# Design review: a minibinder against ATP synthase subunit delta

The target was the delta subunit of a gammaproteobacterial ATP synthase, which helps link the enzyme's catalytic head to its peripheral stalk.

Target sequence: MSNLTNIARPYAKAAFEYARDNNALSGWQQMLAFAAEVAKDQQMAAFLLSNSTADTQASLFNQVCADQLDQPAQNMIRLMAENQRLLALPEVFVQFTELKDEHEREINVDVIAATELSAAQQEKLAAALSKRLARNVKLNCSVDPNVVGGMLMKAGDMVIDGSIRGKLDRLITTLQS

Starting binder, 63 residues: SMTKEEYKRRFDEAQAEHDKQVDKYLEEMEKNGPSKEAARIFEYLDELFIEMFSNAVLEREAN

Backbone model:
Amino acid sequence: MSNLTNIARPYAKAAFEYARDNNALSGWQQMLAFAAEVAKDQQMAAFLLSNSTADTQASLFNQVCADQLDQPAQNMIRLMAENQRLLALPEVFVQFTELKDEHEREINVDVIAATELSAAQQEKLAAALSKRLARNVKLNCSVDPNVVGGMLMKAGDMVIDGSIRGKLDRLITTLQS
Amino acid sequence: SMTKEEYKRRFDEAQAEHDKQVDKYLEEMEKNGPSKEAARIFEYLDELFIEMFSNAVLEREAN
Repeated sequence: MSNLTNIARPYAKAAFEYARDNNALSGWQQMLAFAAEVAKDQQMAAFLLSNSTADTQASLFNQVCADQLDQPAQNMIRLMAENQRLLALPEVFVQFTELKDEHEREINVDVIAATELSAAQQEKLAAALSKRLARNVKLNCSVDPNVVGGMLMKAGDMVIDGSIRGKLDRLITTLQS
Repeated sequence: SMTKEEYKRRFDEAQAEHDKQVDKYLEEMEKNGPSKEAARIFEYLDELFIEMFSNAVLEREAN
């Protein structure tokens, strides 16, 4: 298992990055789950340990998976077969799932301030938000001179204004009643 | 876990304190300019803002 863990890591990462960049994480998770079950089959595992060629292993594996794998996934099967790594597919699925779960716990926070936040300020802010939210926080910092005396933060459609301008705007709304 | 109502209350309390500290910051700047006390208040404003934002996110996510 620990040998399979190290072997699986580059394939899980490559599949994850490809699927993320193509908005296909759920579909790839399903395809890898299926491929992992095929690789666990006793008859398939015995065949994969035989002296058959990489081309033969890839062709049979993809034929057994039939229409469950798309072309990019079938290409990954061929690449793994060339390196004699098809038995690592169950671990590839586990590690892909862990990467997908971590990615889906991310929250993007846009921070707008009058001046650029230093790297140290950004690290402290991200850590404080991550701790309070129990999420992986990705900060996107930008500068707007009109944000006076603090910062404005956005998460999706939600906007919280922590500037002096924001306080003045709330007071103006109250006085206009 | 807390309710939407509790997160909202915490947001409102942090916002009220933030608004109060803005008044204190402006008074300090008017009287003494960019003093050490003004800087301390400004850092506290950042802490209150983080609390406001965090409770707003958690309120949206709560049942």

The site combined hydrophobic strand residues, including Met153, Met158 and Ile160, with helices bearing Leu129, Leu133, Ile164 and several basic side chains. Binder helix 1 lay along the target's Ile160 to Arg170 stretch, while helix 2 covered the strands and the Leu129 helix. Here, residues numbered above 100 belong to the target, and all others to the binder.

All structures and effects on binding were computed, not measured. Each round mutated the baseline, the best design up to that point.

## 1. Ala56Phe + Val57Tyr

On helix 2, Ala56 rested against Met158 and Ile160, and Val57 against Leu133 and Met158. The short version: likely much worse binding. No reliable placement of the binder emerged, perhaps because two aromatic rings could not fit where smaller side chains already met the target. The baseline stood.

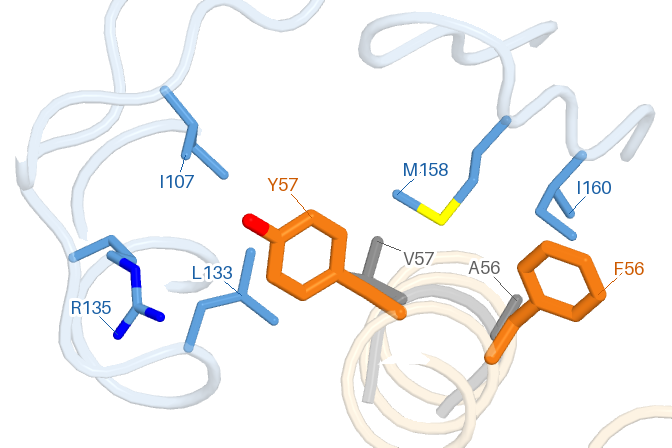
Ala56Phe + Val57Tyr, with old side chains gray, new ones orange, and target residues including Leu133, Met158 and Ile160 blue. These views use one predicted model apiece and draw its polar contacts as dashes; a bond that most other predictions lack is treated as absent in the text.

## 2. His18Phe + Val22Ala

On helix 1, His18 hydrogen-bonded to the Gly162 backbone, and Val22 touched Ile164 and Lys167. The variant was predicted to bind about as well and was not kept. Phe18 lay against Gly162 without the hydrogen bond, and Ala22 retained only Lys167. Binder Leu26 now reached Ile164, possibly compensating.

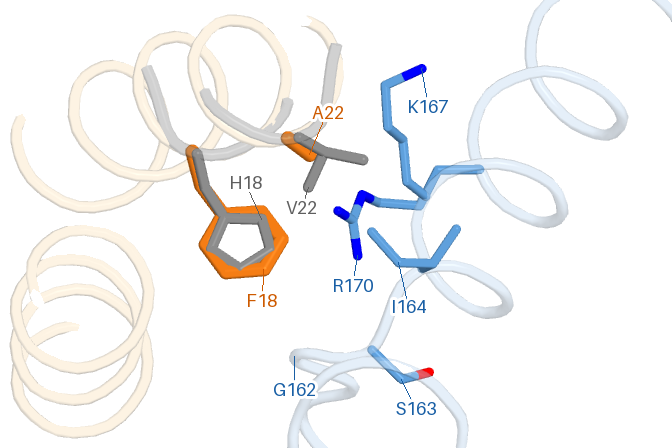
His18Phe + Val22Ala beside target Gly162, Ile164 and Lys167.

## 3. Phe11Met + Asp19Trp + Phe49Val + Phe53Val

Phe11 touched Ile160, while Asp19 met Lys167 and formed a salt bridge with Arg170. Phe49 covered Met151 to Met153 and Ile160 to Gly162, and Phe53 sat among residues including Val109, Leu129 and Met153. Per the run, these mutations appeared to compromise predicted binding severely and were dropped. No dependable complex was found. Losing two rings and a salt bridge at once probably removed too much, although no single cause was isolated.

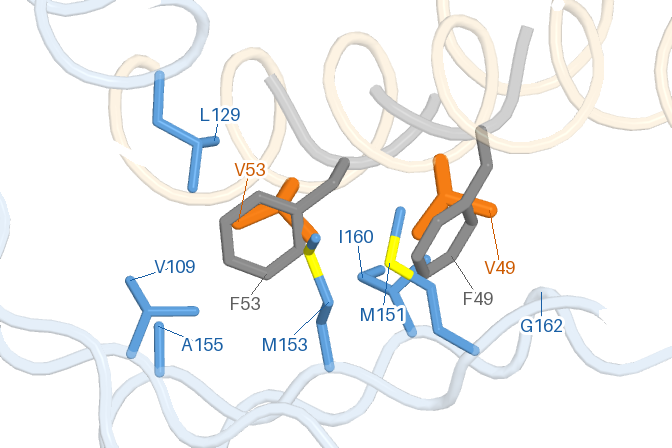
Phe49Val + Phe53Val among target Val109, Leu129, Met153 and Ile160.

## 4. Phe53Leu + Leu58Phe

Phe53 occupied the hydrophobic pocket between Leu129 and the strands, and Leu58 touched Leu133. Against the target, this pair made for a much worse predicted binder, with an uncertain binding mode, and was discarded. Leucine may have been unable to replace the broad, flat ring in the pocket, though added bulk at 58 could also have interfered.

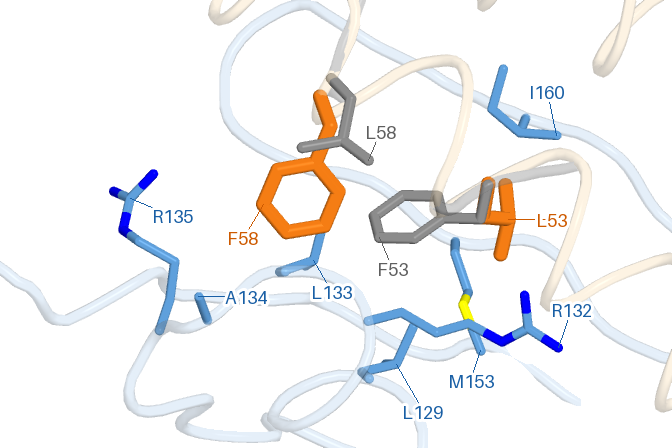
Phe53Leu + Leu58Phe, overlaid on the earlier design's pose, near target Leu129, Leu133 and Met153.

## 5. Phe49Gly + Ser54Thr

Phe49 spread across the strands around Met153 and Ile160, while Ser54 touched Arg132. In our computational screen, the pair was predicted to strengthen binding, and it became the baseline.

Gly49 only grazed Met153, but Thr54, with its extra methyl group, reached Leu133 as well as Arg132. Binder Arg60 gained a salt bridge to Asp157, while Gln15 lost contact with Arg170 and Ile50 with Ala128. Removing the ring may have let helix 2 settle differently, but neither mutation was tested alone.

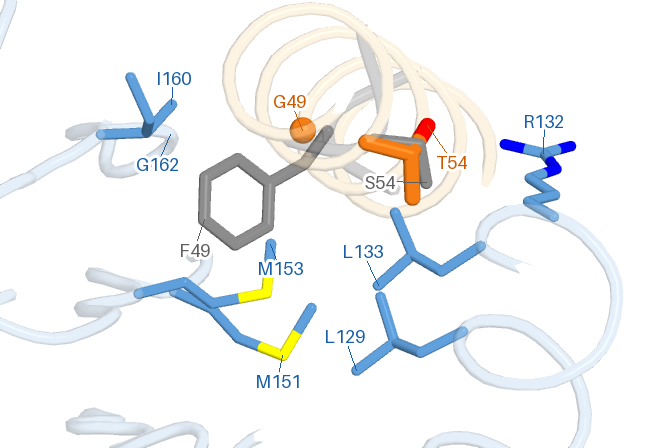
Phe49Gly + Ser54Thr with target Arg132, Leu133, Met153 and Ile160.

## 6. Glu47Arg + Phe53Ile

Glu47 scarcely reached Arg132, and Phe53 still filled its pocket. In short, binding was likely far worse, so the baseline stayed. The binder had no convincing position on the target. Branched isoleucine may have fitted the pocket poorly, and Arg47 may have been repelled by Arg132.

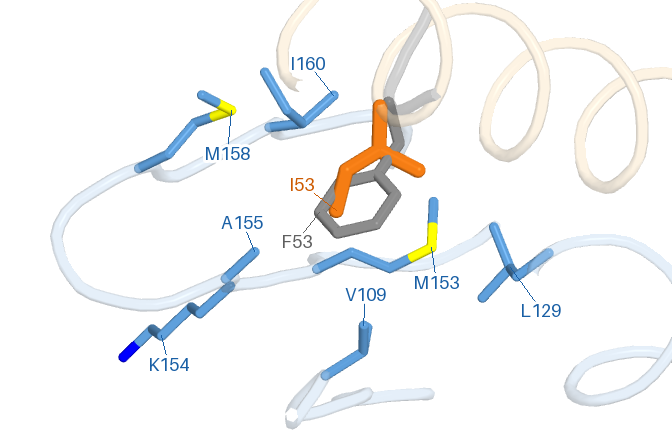
Phe53Ile among target Val109, Leu129, Met153 and Ile160.

## 7. Phe11Trp + Gly49Met

Phe11 leaned on Ile160, and Gly49 made only marginal contact with Met153. The variant was predicted to bind worse and was set aside. Trp11 kept Ile160, and Met49 reached Met151, Met153, Ile160 and Gly162, but binder Asp46 lost Met151. Together with round 5, this suggested that bulk at 49 added contact without improving fit, although tryptophan could have contributed to the loss.

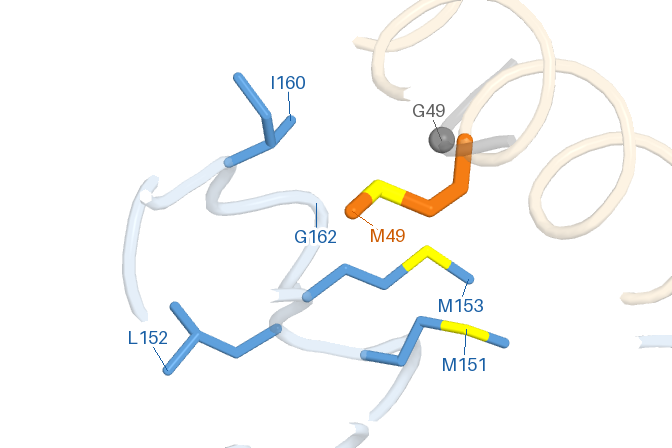
Gly49Met beside target Met151, Met153, Ile160 and Gly162.

## 8. Ala56Leu + Arg60Trp

Ala56 sat against Met158 and Ile160. Arg60 hydrogen-bonded to the Ala155 backbone, paired with Asp157 and touched Met158. The run predicted that these mutations would badly compromise binding, and they were not retained. No trustworthy bound structure resulted. Tryptophan could not supply the salt bridge, and leucine may have crowded the strand.

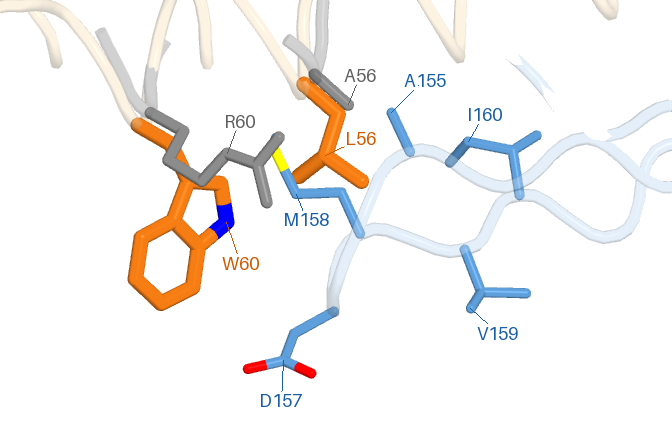
Ala56Leu + Arg60Trp near target Ala155, Asp157, Met158 and Ile160.

## 9. Asp19Leu + Ile50Val

Asp19 paired with Arg170, and Ile50 contacted Leu125 and Arg132. These mutations made for a worse binder in the model, leaving the baseline in place. Leu19 held no lasting contact, and the shorter Val50 only brushed its neighbours. The lost charge pair, looser packing or both probably accounted for the decline.

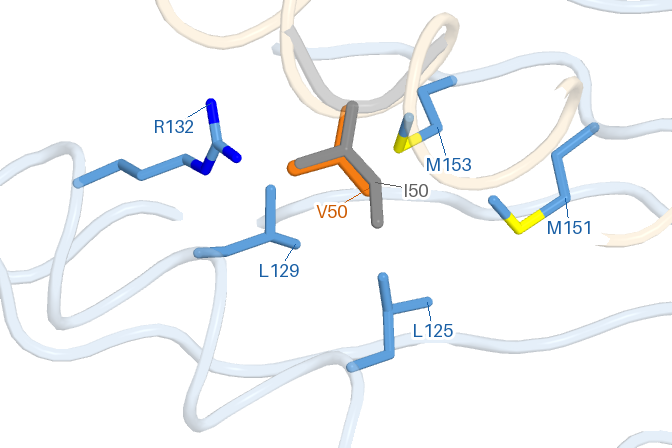
Ile50Val with target Leu125, Leu129 and Arg132.

## 10. Asp19Asn + Ala56Leu

Asp19 supplied the Arg170 salt bridge, and Ala56 presented its methyl group to Met158 and Ile160. Our screen predicted greatly weakened binding, and the pair was dropped. Neutral Asn19 made no stable contact, while Leu56 touched the same residues as alanine had. Leucine may therefore have added crowding without new partners, compounding the loss of charge.

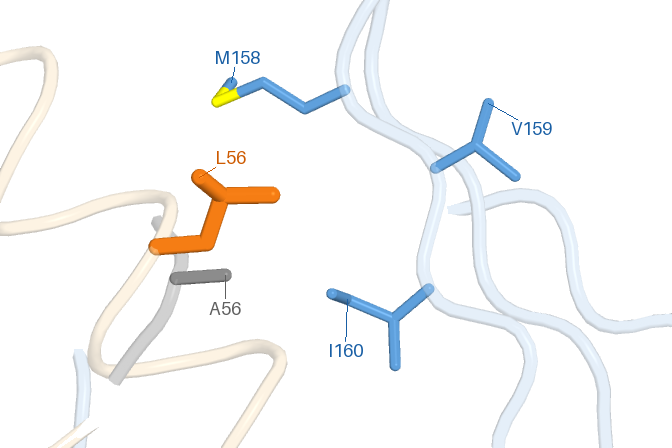
Ala56Leu beside target Met158, Val159 and Ile160.

## 11. Arg10Ala + Leu45Ile

Arg10, on helix 1, had no persistent target contact, and Leu45, on helix 2, touched Ile164. The short version: likely better binding, and both mutations were carried forward. Ala10 remained off the interface and Ile45 still touched Ile164, so the contacts did not explain the gain.

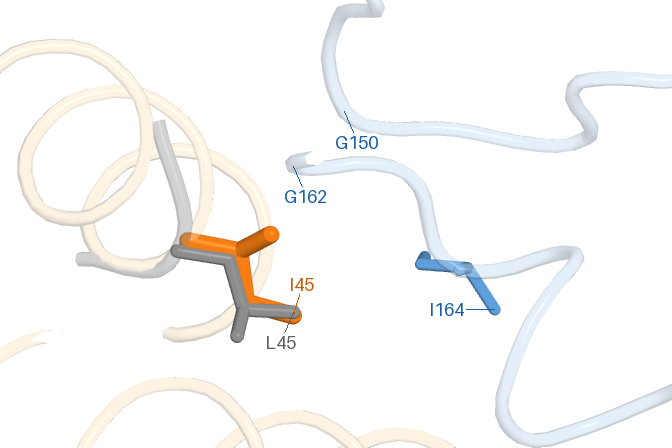
Leu45Ile near target Gly150, Gly162 and Ile164.

## 12. Thr54Phe + Val57Ala

Thr54 met Arg132 and Leu133, while Val57 nestled among Ile107, Leu133 and Met158. The variant was expected to bind far worse and was rejected.

Phe54 added Ala128 and Leu129, and binder Glu51 paired with Arg132. However, Ala57 kept only Met158, Phe53 lost Lys154, and Ala56 lost Met158. New contact along the target helix apparently could not offset thinner packing against the strands.

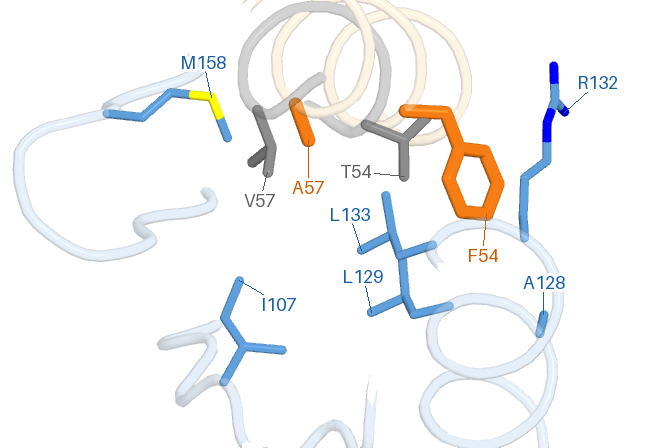
Thr54Phe + Val57Ala among target Ile107, Leu129, Leu133 and Met158.

## 13. Asp46Tyr + Thr54Leu

Asp46 touched Met151, and Thr54 lay against Arg132 and Leu133. Per the run, the pair appeared neutral for predicted binding, so the baseline held. Tyr46 added Gly150, Leu54 added Leu129, and Glu51 again paired with Arg132, while Phe53 lost Lys154. Position 54 thus seemed to tolerate some bulk, hinting that round 12 suffered from the larger ring or from shortening Val57.

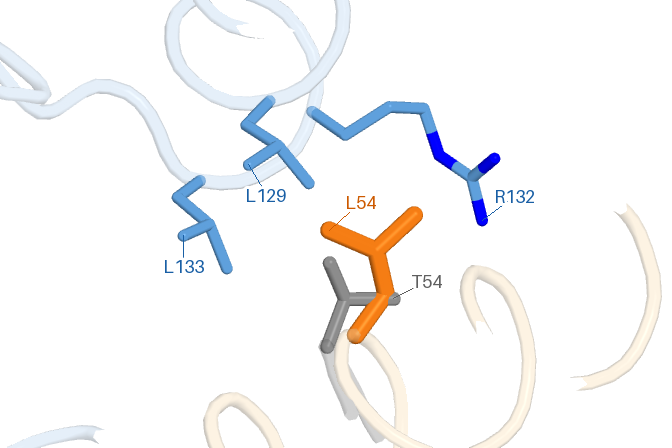
Thr54Leu beside target Leu129, Arg132 and Leu133.

## 14. Phe42Tyr + Phe53Glu + Ala56Trp + Val57Leu

Phe42 touched Gly149 and Ile164, while Phe53, Ala56 and Val57 covered the hydrophobic pocket and the adjoining Met158 surface. These mutations made for a far worse predicted binder and were abandoned. The model could not place it with confidence. A carboxylate in a nonpolar pocket and tryptophan in an alanine's space were both plausible causes.

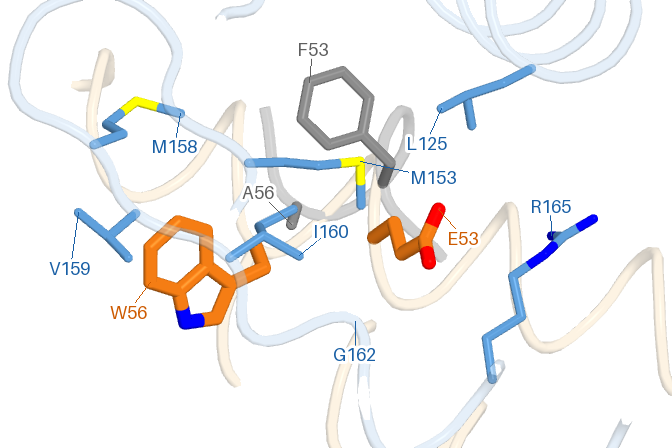
Phe53Glu + Ala56Trp with target Met153, Met158 and Ile160.

## 15. Lys8Arg + Phe42Ser + Glu43Asp + Glu51Leu

Lys8 and Glu43 had no consistent target partners. Phe42 rested on Gly149 and Ile164, and Glu51 just reached Arg132. In our computational screen, the set was predicted to strengthen binding, and it became the baseline.

Leu51 now lay against Arg132, possibly using the nonpolar stem of that side chain, while Arg8, Ser42 and Asp43 made no sustained contact. The Phe42 contacts seemed dispensable here, but the gain could not be assigned to one mutation.

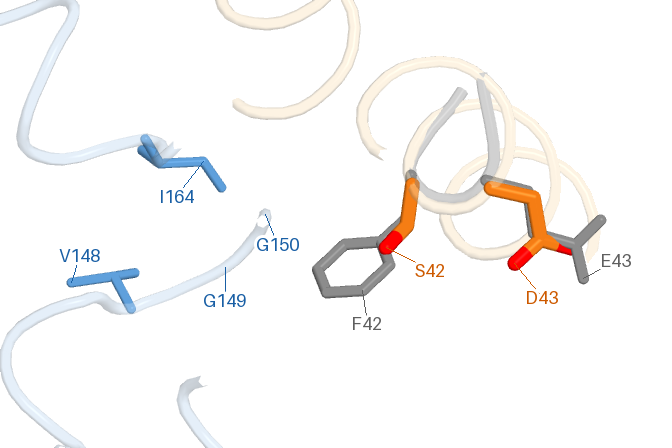
Phe42Ser + Glu43Asp near target Val148, Gly149, Gly150 and Ile164.

## 16. Gln21Asn + Tyr44Arg

Neither Gln21 on helix 1 nor Tyr44 on helix 2 regularly touched the target. In short, there was likely no change in binding, and the baseline was kept. Both replacements also stayed clear of the target, which probably explained the neutral result.

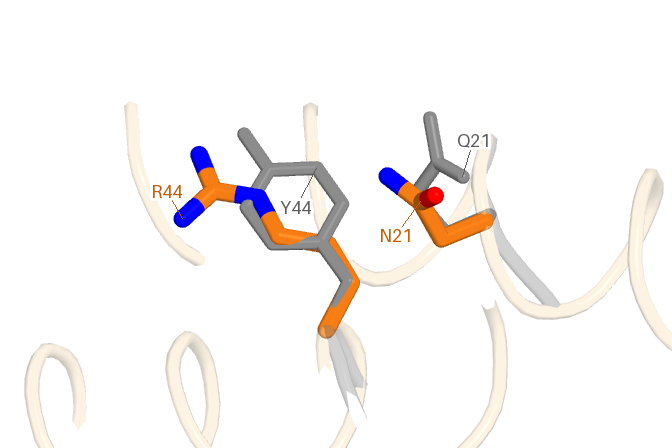
Gln21Asn + Tyr44Arg, with no target residue near enough to draw.

## The final design and what the target favored

The best design came from round 15 and was predicted to bind far better than the start. It carried Lys8Arg + Arg10Ala + Phe42Ser + Glu43Asp + Leu45Ile + Phe49Gly + Glu51Leu + Ser54Thr, and its interface was modelled with confidence.

Final sequence: SMTKEEYRRAFDEAQAEHDKQVDKYLEEMEKNGPSKEAARISDYIDELGILMFTNAVLEREAN

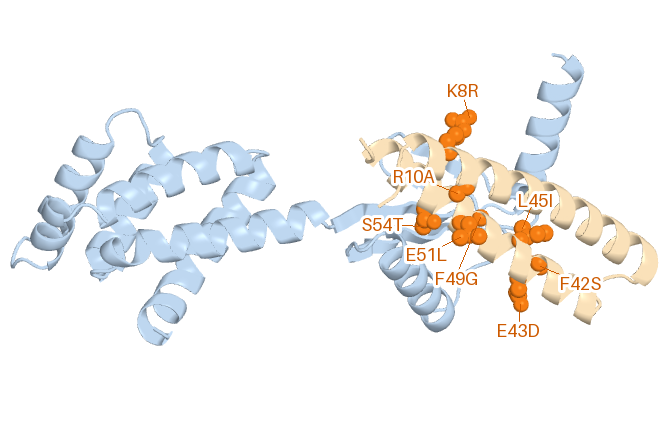
The final complex, with the target pale blue, the binder pale orange, and side chains that differ from the start as orange spheres.

The predictions favored a closely fitted hydrophobic face on helix 2: phenylalanine at 53 in the pocket around Val109, Leu129 and Met153, alanine at 56 against Met158 and Ile160, and valine at 57 among Ile107, Leu133 and Met158. Every variant altering one of these fared far worse, though always with other mutations present. Nearby, the favored designs had glycine at 49, threonine at 54 and leucine at 51.

Complementary charges bordered this core, with binder Asp19, Asp23 and Glu61 facing target Arg170, Lys167 and Arg135, and binder Arg60 facing Asp157. Of these, only Asp19 and Arg60 were varied, always in combinations that lowered predicted binding.

On balance, the predictions argued against replacing the ring at 53, enlarging 56, resizing 57, refilling 49 or removing the charges at 19 and 60. They favored side chains that suited the available space over those that merely touched more of the target.